# Editing a nanobody against an endodeoxyribonuclease

The starting design was a nanobody that sat against the strands of an endodeoxyribonuclease, mainly through its CDR2 and CDR3 loops. All structures and binding outcomes here are a model's predictions, not laboratory measurements.

Target sequence: MILELKIETQLVNWNEIAKMCWSSDKNKYGRTKKRQQLFIKHEIRNQIDVENYFGANNTTVYYEWHTSTHLDLGNMTAGEKFLADSINELELWDDDRYIQEIKHKRVVDKENYVIVRIKGAKKK

Starting nanobody: QVQLVESGGALVQPGGSLRLSCAASGFTVRDYTMRWYRQAPGKEREWVAYIFSRSSNTSYEDSVKGRFTISRDDARNTVYLQMNSLKPEDTAVYYCAKIDFVSVDEYEESWGQGTQVTVSS

Predicted complex (target, then binder):
Amino acid sequence: MILELKIETQLVNWNEIAKMCWSSDKNKYGRTKKRQQLFIKHEIRNQIDVENYFGANNTTVYYEWHTSTHLDLGNMTAGEKFLADSINELELWDDDRYIQEIKHKRVVDKENYVIVRIKGAKKK
Amino acid sequence: QVQLVESGGALVQPGGSLRLSCAASGFTVRDYTMRWYRQAPGKEREWVAYIFSRSSNTSYEDSVKGRFTISRDDARNTVYLQMNSLKPEDTAVYYCAKIDFVSVDEYEESWGQGTQVTVSS
Repeated sequence: MILELKIETQLVNWNEIAKMCWSSDKNKYGRTKKRQQLFIKHEIRNQIDVENYFGANNTTVYYEWHTSTHLDLGNMTAGEKFLADSINELELWDDDRYIQEIKHKRVVDKENYVIVRIKGAKKK
Repeated sequence: QVQLVESGGALVQPGGSLRLSCAASGFTVRDYTMRWYRQAPGKEREWVAYIFSRSSNTSYEDSVKGRFTISRDDARNTVYLQMNSLKPEDTAVYYCAKIDFVSVDEYEESWGQGTQVTVSS
């Protein structure tokens, strides 16, 4: 089974996380994560059905980062944690420890979004 | 056998509308990502619209965004491309394609024969 998702937002990058660590607002990272993950979960719920469940099966995950910015791929991959944690919270798989391979690709685009593809055996 | 048959191409005036159809057989359209491509004379083939497997999520090439709508009718096993506010630059052969992901980042395409759309005064 392949599940293909589109998340239409600009996720946090490593530069932004570093600035939050230096912020006097000690809760800024947590609030940002919560806000972005609420949006991610909302977007995923609109793209899945009951057949989209991987259970404890091994998976390969692919992230395609579309950006209109000068951000490099390594900086953008900070958002992977928010995506993976959102998938965990939606229980599309039992645990992200079953991910065997992760691939990332940067694509220049006029809009900012990420395509997520997950391949694995379907769990009943 | 996988088969895709596009239809609905015509000669239309600028500002006009057209609906293309892609009738599929040999597979269930809902189970696959489906695309429309177009190829203008002397140009490379370009993607136009994309509808994701098992969902209503879509994506559009910038020049058609807001004017074109891709949709799917699971009962008829058919994909549509509604084209509004047509411009001379939309003149092309339009192809429907089945996207078969062999891995998360590799896919194979099955193509129809195409349908001609001509936008001219």

Residues are numbered sequentially along each chain, not by an antibody scheme. In CDR2, F52 lay against the target's E4, L5, K6 and I115, while S55 and N57 met its helix residue Q47. In CDR3, F101 covered the target's I2, E4 and R117, and V104 rested on its T60, Y62, R117 and K119. Salt bridges joined the nanobody's R30, R54, D62, K65 and D105 to the target's D49, E51, K110, E111 and K103, respectively.

Each variant was made from, and compared with, the best design so far, called the parent sequence.

## Y50→K + D105→W

The nanobody's Y50, which had no steady target contact, became lysine. D105, which lay against the target's Y62 and paired with its K103, became tryptophan. By the model, this variant was far less likely to bind, and it could not be placed reliably. Losing the salt bridge may have mattered, but the edits were not tested separately.

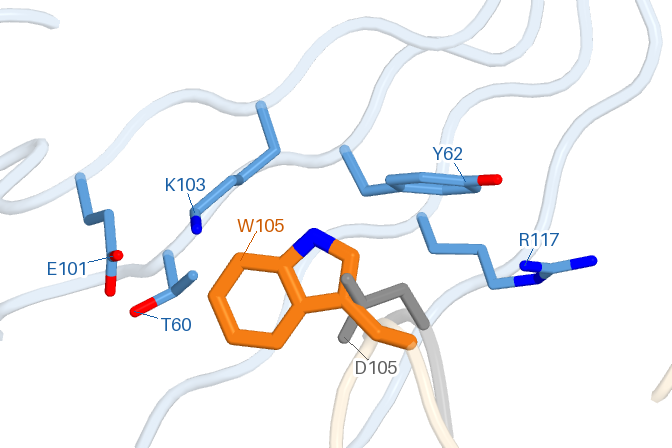
D105→W, with the old side chain in gray, the new one in orange and target residues, including Y62 and K103, in blue. Here and below, any dashes link polar atoms that lie close in one sampled model; only those that persist from model to model count as bonds in the text.

## R54→H

Histidine replaced R54, the CDR2 partner of the target's E51. Binding became less likely in the prediction, and the pose was uncertain. Histidine is shorter than arginine and mostly uncharged, so it probably could not sustain the salt bridge.

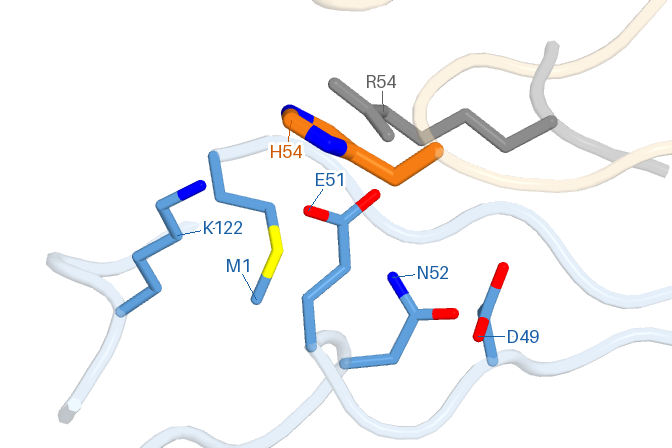
R54→H near the target's D49, E51 and N52.

## R30→Y + N57→A

In CDR1, R30 had paired with the target's D49. In CDR2, N57 had touched and hydrogen-bonded to the target's Q47. With tyrosine and alanine in their places, the model found the nanobody more likely to bind, and both edits were carried forward.

Y30 made no steady contact, A57 still rested on the target's Q47, and the nanobody's F101 lost contact with target E4. These changes do not explain the gain, and neither edit can take the credit alone.

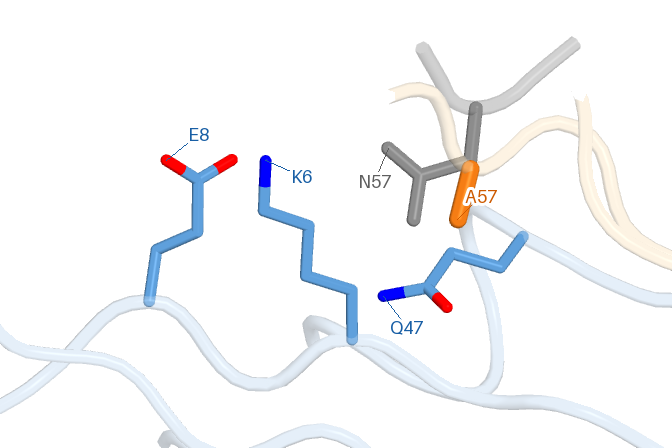
N57→A beside the target's K6, E8 and Q47.

## S59→R

S59 in CDR2, which hydrogen-bonded to the target's K6, became arginine. The variant came out far less likely to bind, and the model settled on no clear arrangement. A long, positive side chain may have crowded and repelled that lysine.

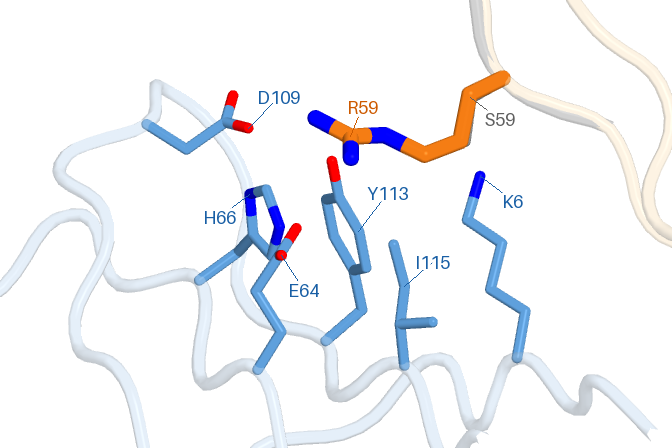
S59→R laid onto the earlier design's pose, near the target's K6, Y113 and I115.

## T33→S

This edit removed a methyl group from T33, a CDR1 residue hydrogen-bonded to the target's E4. The predicted likelihood of binding rose, making this the parent sequence.

S33 kept the bond. Elsewhere, the nanobody's R54 gained hydrogen bonds to the target's N52 and E51 backbone, while S56 lost its bond to the backbone of target Q47. The smaller side chain may have let CDR2 settle differently.

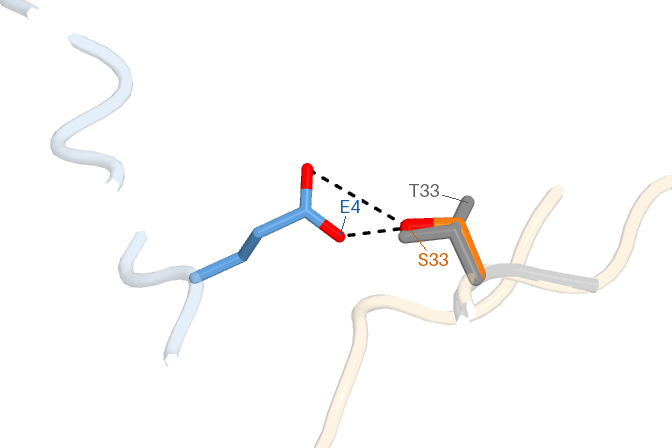
T33→S next to the target's E4.

## S53→A

Alanine replaced S53 in CDR2, which lay against the target's I2 and E4 and hydrogen-bonded to both. The model rated binding about as likely as before, and serine stayed.

A53 lost the bond to the backbone of target I2 but kept the packing and its own backbone bonds to target E4. This suggests that the main chain mattered more here than the hydroxyl.

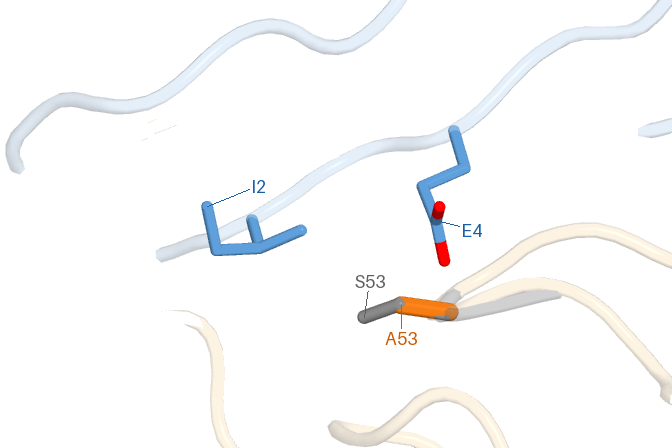
S53→A with the target's I2 and E4.

## S33→A

Changing the nanobody's S33 to alanine removed the hydroxyl from a residue hydrogen-bonded to the target's E4. This variant was more likely to bind, by the model, and became the parent sequence.

A33 only grazed that glutamate, but the nanobody's Y50 now leaned on it, and S55 traded packing for a hydrogen bond to target Q47. Successive trims at position 33 had both helped, so room for neighbors was probably worth more than a direct bond.

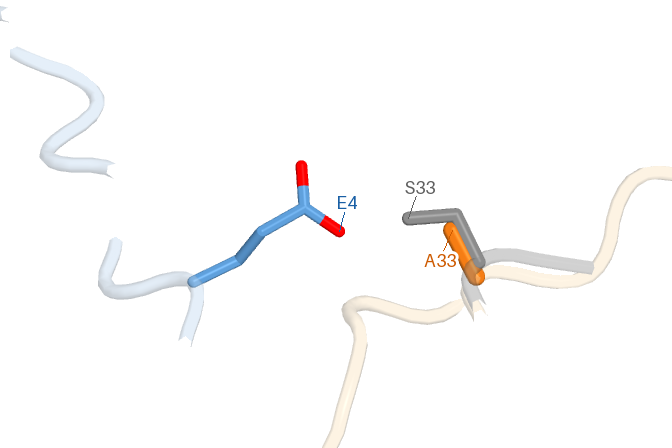
S33→A beside the target's E4.

## A57→T

The nanobody's A57, resting on the target's Q47, became threonine. The model judged this variant less likely to bind, so alanine remained.

T57 touched the target's K6 as well as Q47, and other contacts appeared, including a salt bridge from R54 to target D49. However, the nanobody's S53 lost its hold on target I2 and its backbone pairing with target E4. The branched side chain may have nudged CDR2 away from that strand.

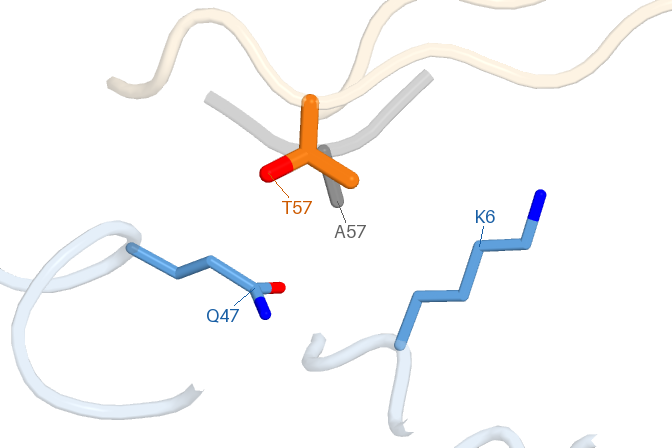
A57→T with the target's K6 and Q47.

## S55→L + F101→Y

Leucine replaced S55, which hydrogen-bonded to the target's Q47 and E4 backbone. Tyrosine replaced F101, which covered the target's I2, E4 and R117. Together they made binding far less likely in the model, leaving no trustworthy pose. Leucine cannot make serine's side-chain bonds, and tyrosine's hydroxyl may have fitted poorly, so either could be responsible.

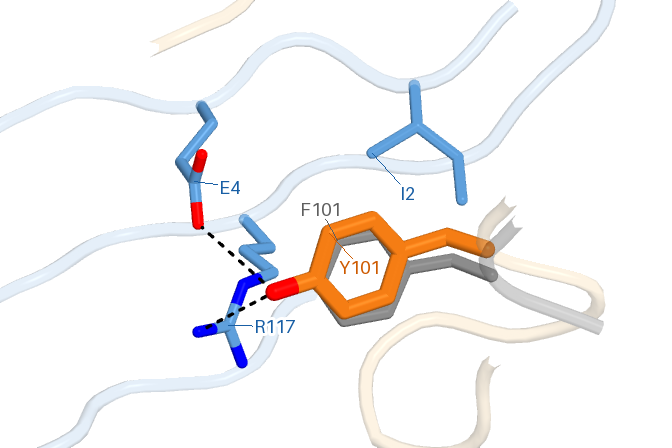
F101→Y among the target's I2, E4 and R117.

## S55→N + S103→R

Here S55, bonded to the target's E4 and Q47, became asparagine, while S103 in CDR3, which only brushed the target's K119, became arginine. The pair was predicted to be less likely to bind.

N55 kept the hydrogen bonds and pressed against the target's Q47 and I48, but neighboring S56 lost its bond to the backbone of target N46. R103 still hardly reached target K119. Crowding in CDR2 and added positive charge near that lysine are both plausible causes.

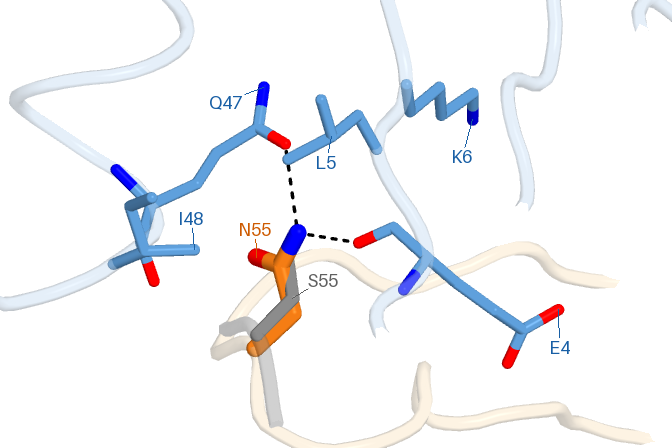
S55→N near the target's E4, Q47 and I48.

## F101→S

Serine took the place of F101, the CDR3 ring lying over the target's I2, E4 and R117. The modelled chance of binding fell sharply, and no dependable pose emerged. Serine was probably too small and polar to cover the isoleucine and the carbon stems of the charged residues.

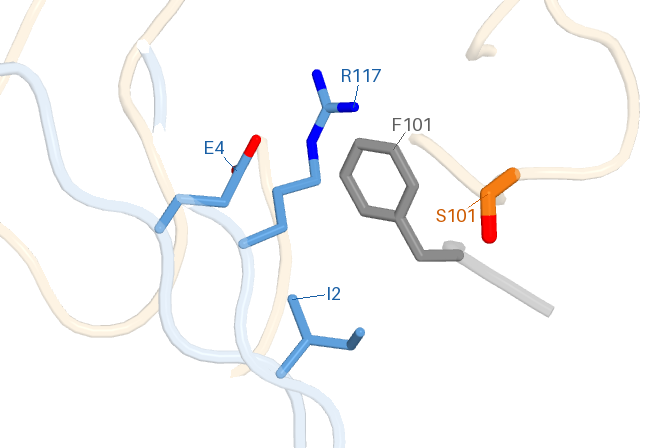
F101→S laid onto the earlier design's pose, with the target's I2, E4 and R117.

## Y50→N + S53→R

In the parent sequence, Y50 touched and hydrogen-bonded to the target's E4, and S53 ran along its I2 and E4. With asparagine and arginine substituted, the nanobody was far less likely to bind, according to the model. Its placement was unresolved. Removing the ring may have cost packing, or arginine may have obstructed the backbone pairing.

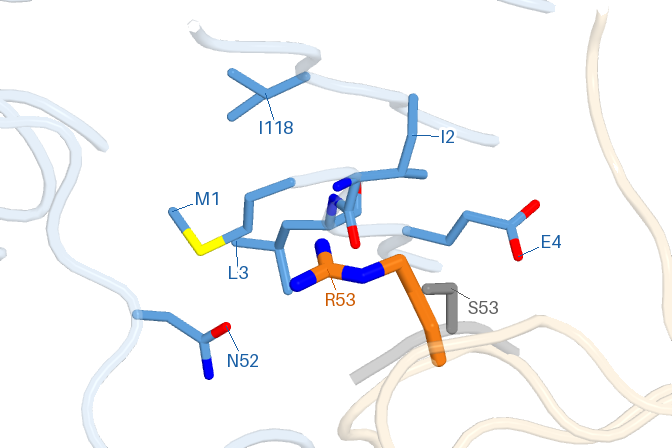
S53→R laid onto the earlier design's pose, near the target's I2, L3 and E4.

## S53→H

This time S53 changed alone, putting histidine against the target's I2 and E4. The model made binding far less likely.

H53 hydrogen-bonded to the backbone of both residues and touched the target's L3 and E4, but the backbone-to-backbone pairing was gone. The nanobody's R54 also stopped resting on target N52. The ring seems to have made its contacts at the expense of the main-chain fit.

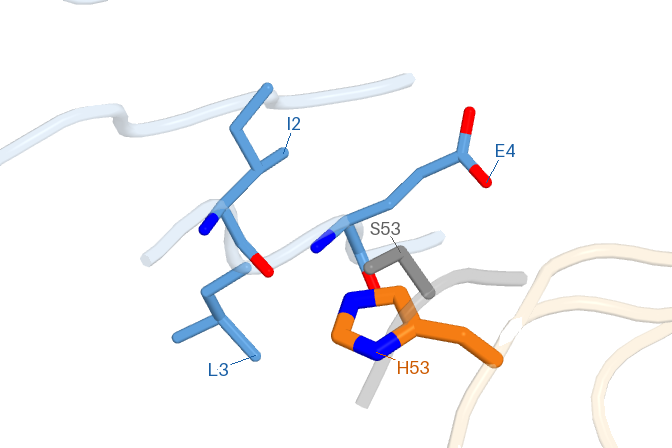
S53→H beside the target's I2, L3 and E4.

## F52→Y

This edit added a hydroxyl to F52, which sat on the target's E4, L5, K6 and I115. The predicted likelihood of binding was essentially unchanged, and phenylalanine was retained. Y52 touched the same residues, suggesting that the shared ring did the work.

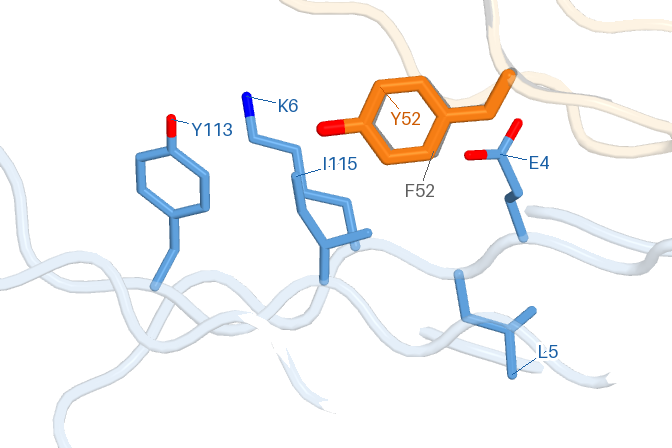
F52→Y against the target's E4, L5, K6 and I115.

## S53→I + V104→I

Isoleucine replaced both S53, beside the target's I2 and E4, and V104, on its T60, Y62, R117 and K119. By the model, the variant was about as likely to bind as the parent sequence, which stayed in place.

Both isoleucines kept the packing and the bonds made through their own backbones. Meanwhile, F101 lost contact with the target's I2 and E4, and R54 lost its bond to target E51. Size alone therefore seems not to explain position 53: alanine and isoleucine preserved the backbone pairing, whereas histidine did not.

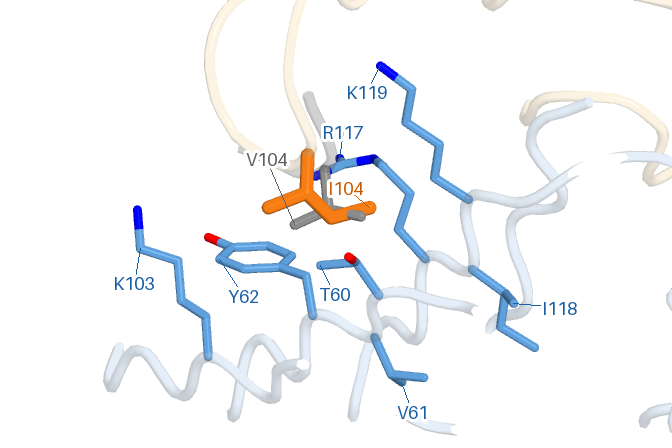
V104→I among the target's T60, Y62, R117 and K119.

## F52→K

Lysine replaced the F52 ring that lay on the target's E4, L5, K6 and I115. Binding was computed to be far less likely, with no well-defined pose. The edit probably removed a useful flat, nonpolar surface while bringing like charge close to target K6.

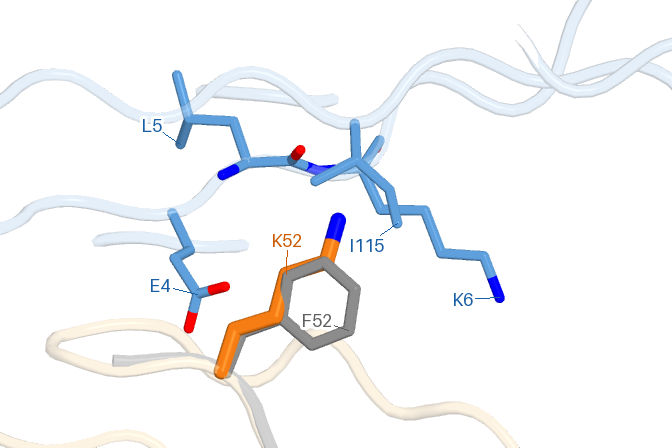
F52→K laid onto the earlier design's pose, with the target's E4, L5, K6 and I115.

## S55→P + D105→N

S55, hydrogen-bonded to the target's E4 and Q47, became proline. D105, which touched the target's Y62 and paired with its K103, became asparagine. The model found this variant far less likely to bind and could not position it with confidence. Proline restricts the backbone and cannot donate hydrogen bonds, while asparagine lacks the charge for a salt bridge. Either or both may have contributed.

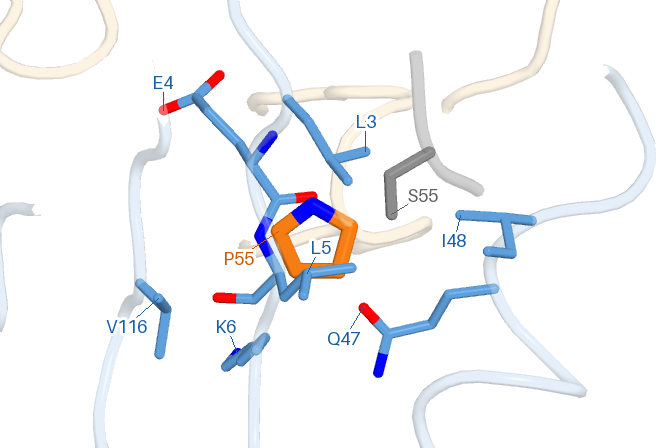
S55→P laid onto the earlier design's pose, near the target's E4, L5 and Q47.

## The final design

The best design carried R30→Y + T33→A + N57→A. By the model, it was far more likely to bind than the start, and its interface was predicted with confidence.

Final nanobody: QVQLVESGGALVQPGGSLRLSCAASGFTVYDYAMRWYRQAPGKEREWVAYIFSRSSATSYEDSVKGRFTISRDDARNTVYLQMNSLKPEDTAVYYCAKIDFVSVDEYEESWGQGTQVTVSS

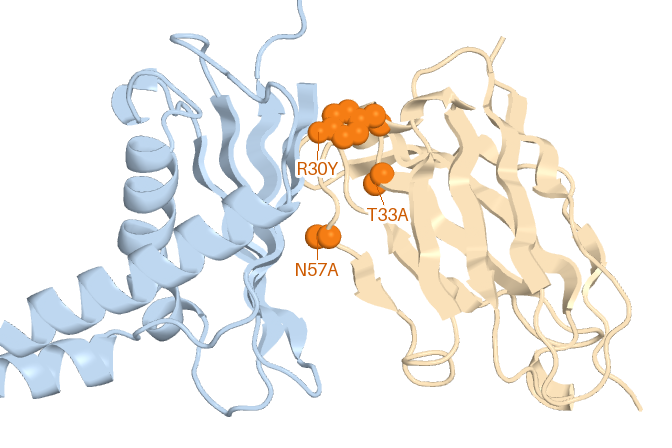
The whole final complex, with the target in pale blue, the nanobody in pale orange and the side chains that differ from the start as orange spheres.

## What this target wants from a binder

The predictions favored a CDR2 lying closely along the target's strand from I2 to K6. That meant an aromatic ring at nanobody position 52 and a residue at 53 that preserved backbone pairing with target E4, such as serine or alanine. Around them, the nanobody's Y50 met target E4, R54 reached target E51 and N52, S55 bonded to target E4 and Q47, and S59 bonded to target K6. Small side chains were favored at nanobody positions 33 and 57, with alanine in both places in the best design.

In CDR3, the favored design kept phenylalanine at 101 over the target's I2, E4 and R117, a branched nonpolar residue at 104 against its T60 and Y62, and aspartate at 105 facing its K103. In the framework, D62 paired with target K110.

The predictions argued against replacing the nanobody's rings with lysine at 52 or serine at 101, and against histidine at 53 or 54, threonine at 57 and arginine at 59. Changes at 50, 55 and 105 also fared poorly, though only ever in paired edits. Added contacts did not pay off when they came with the loss of CDR2's backbone pairing.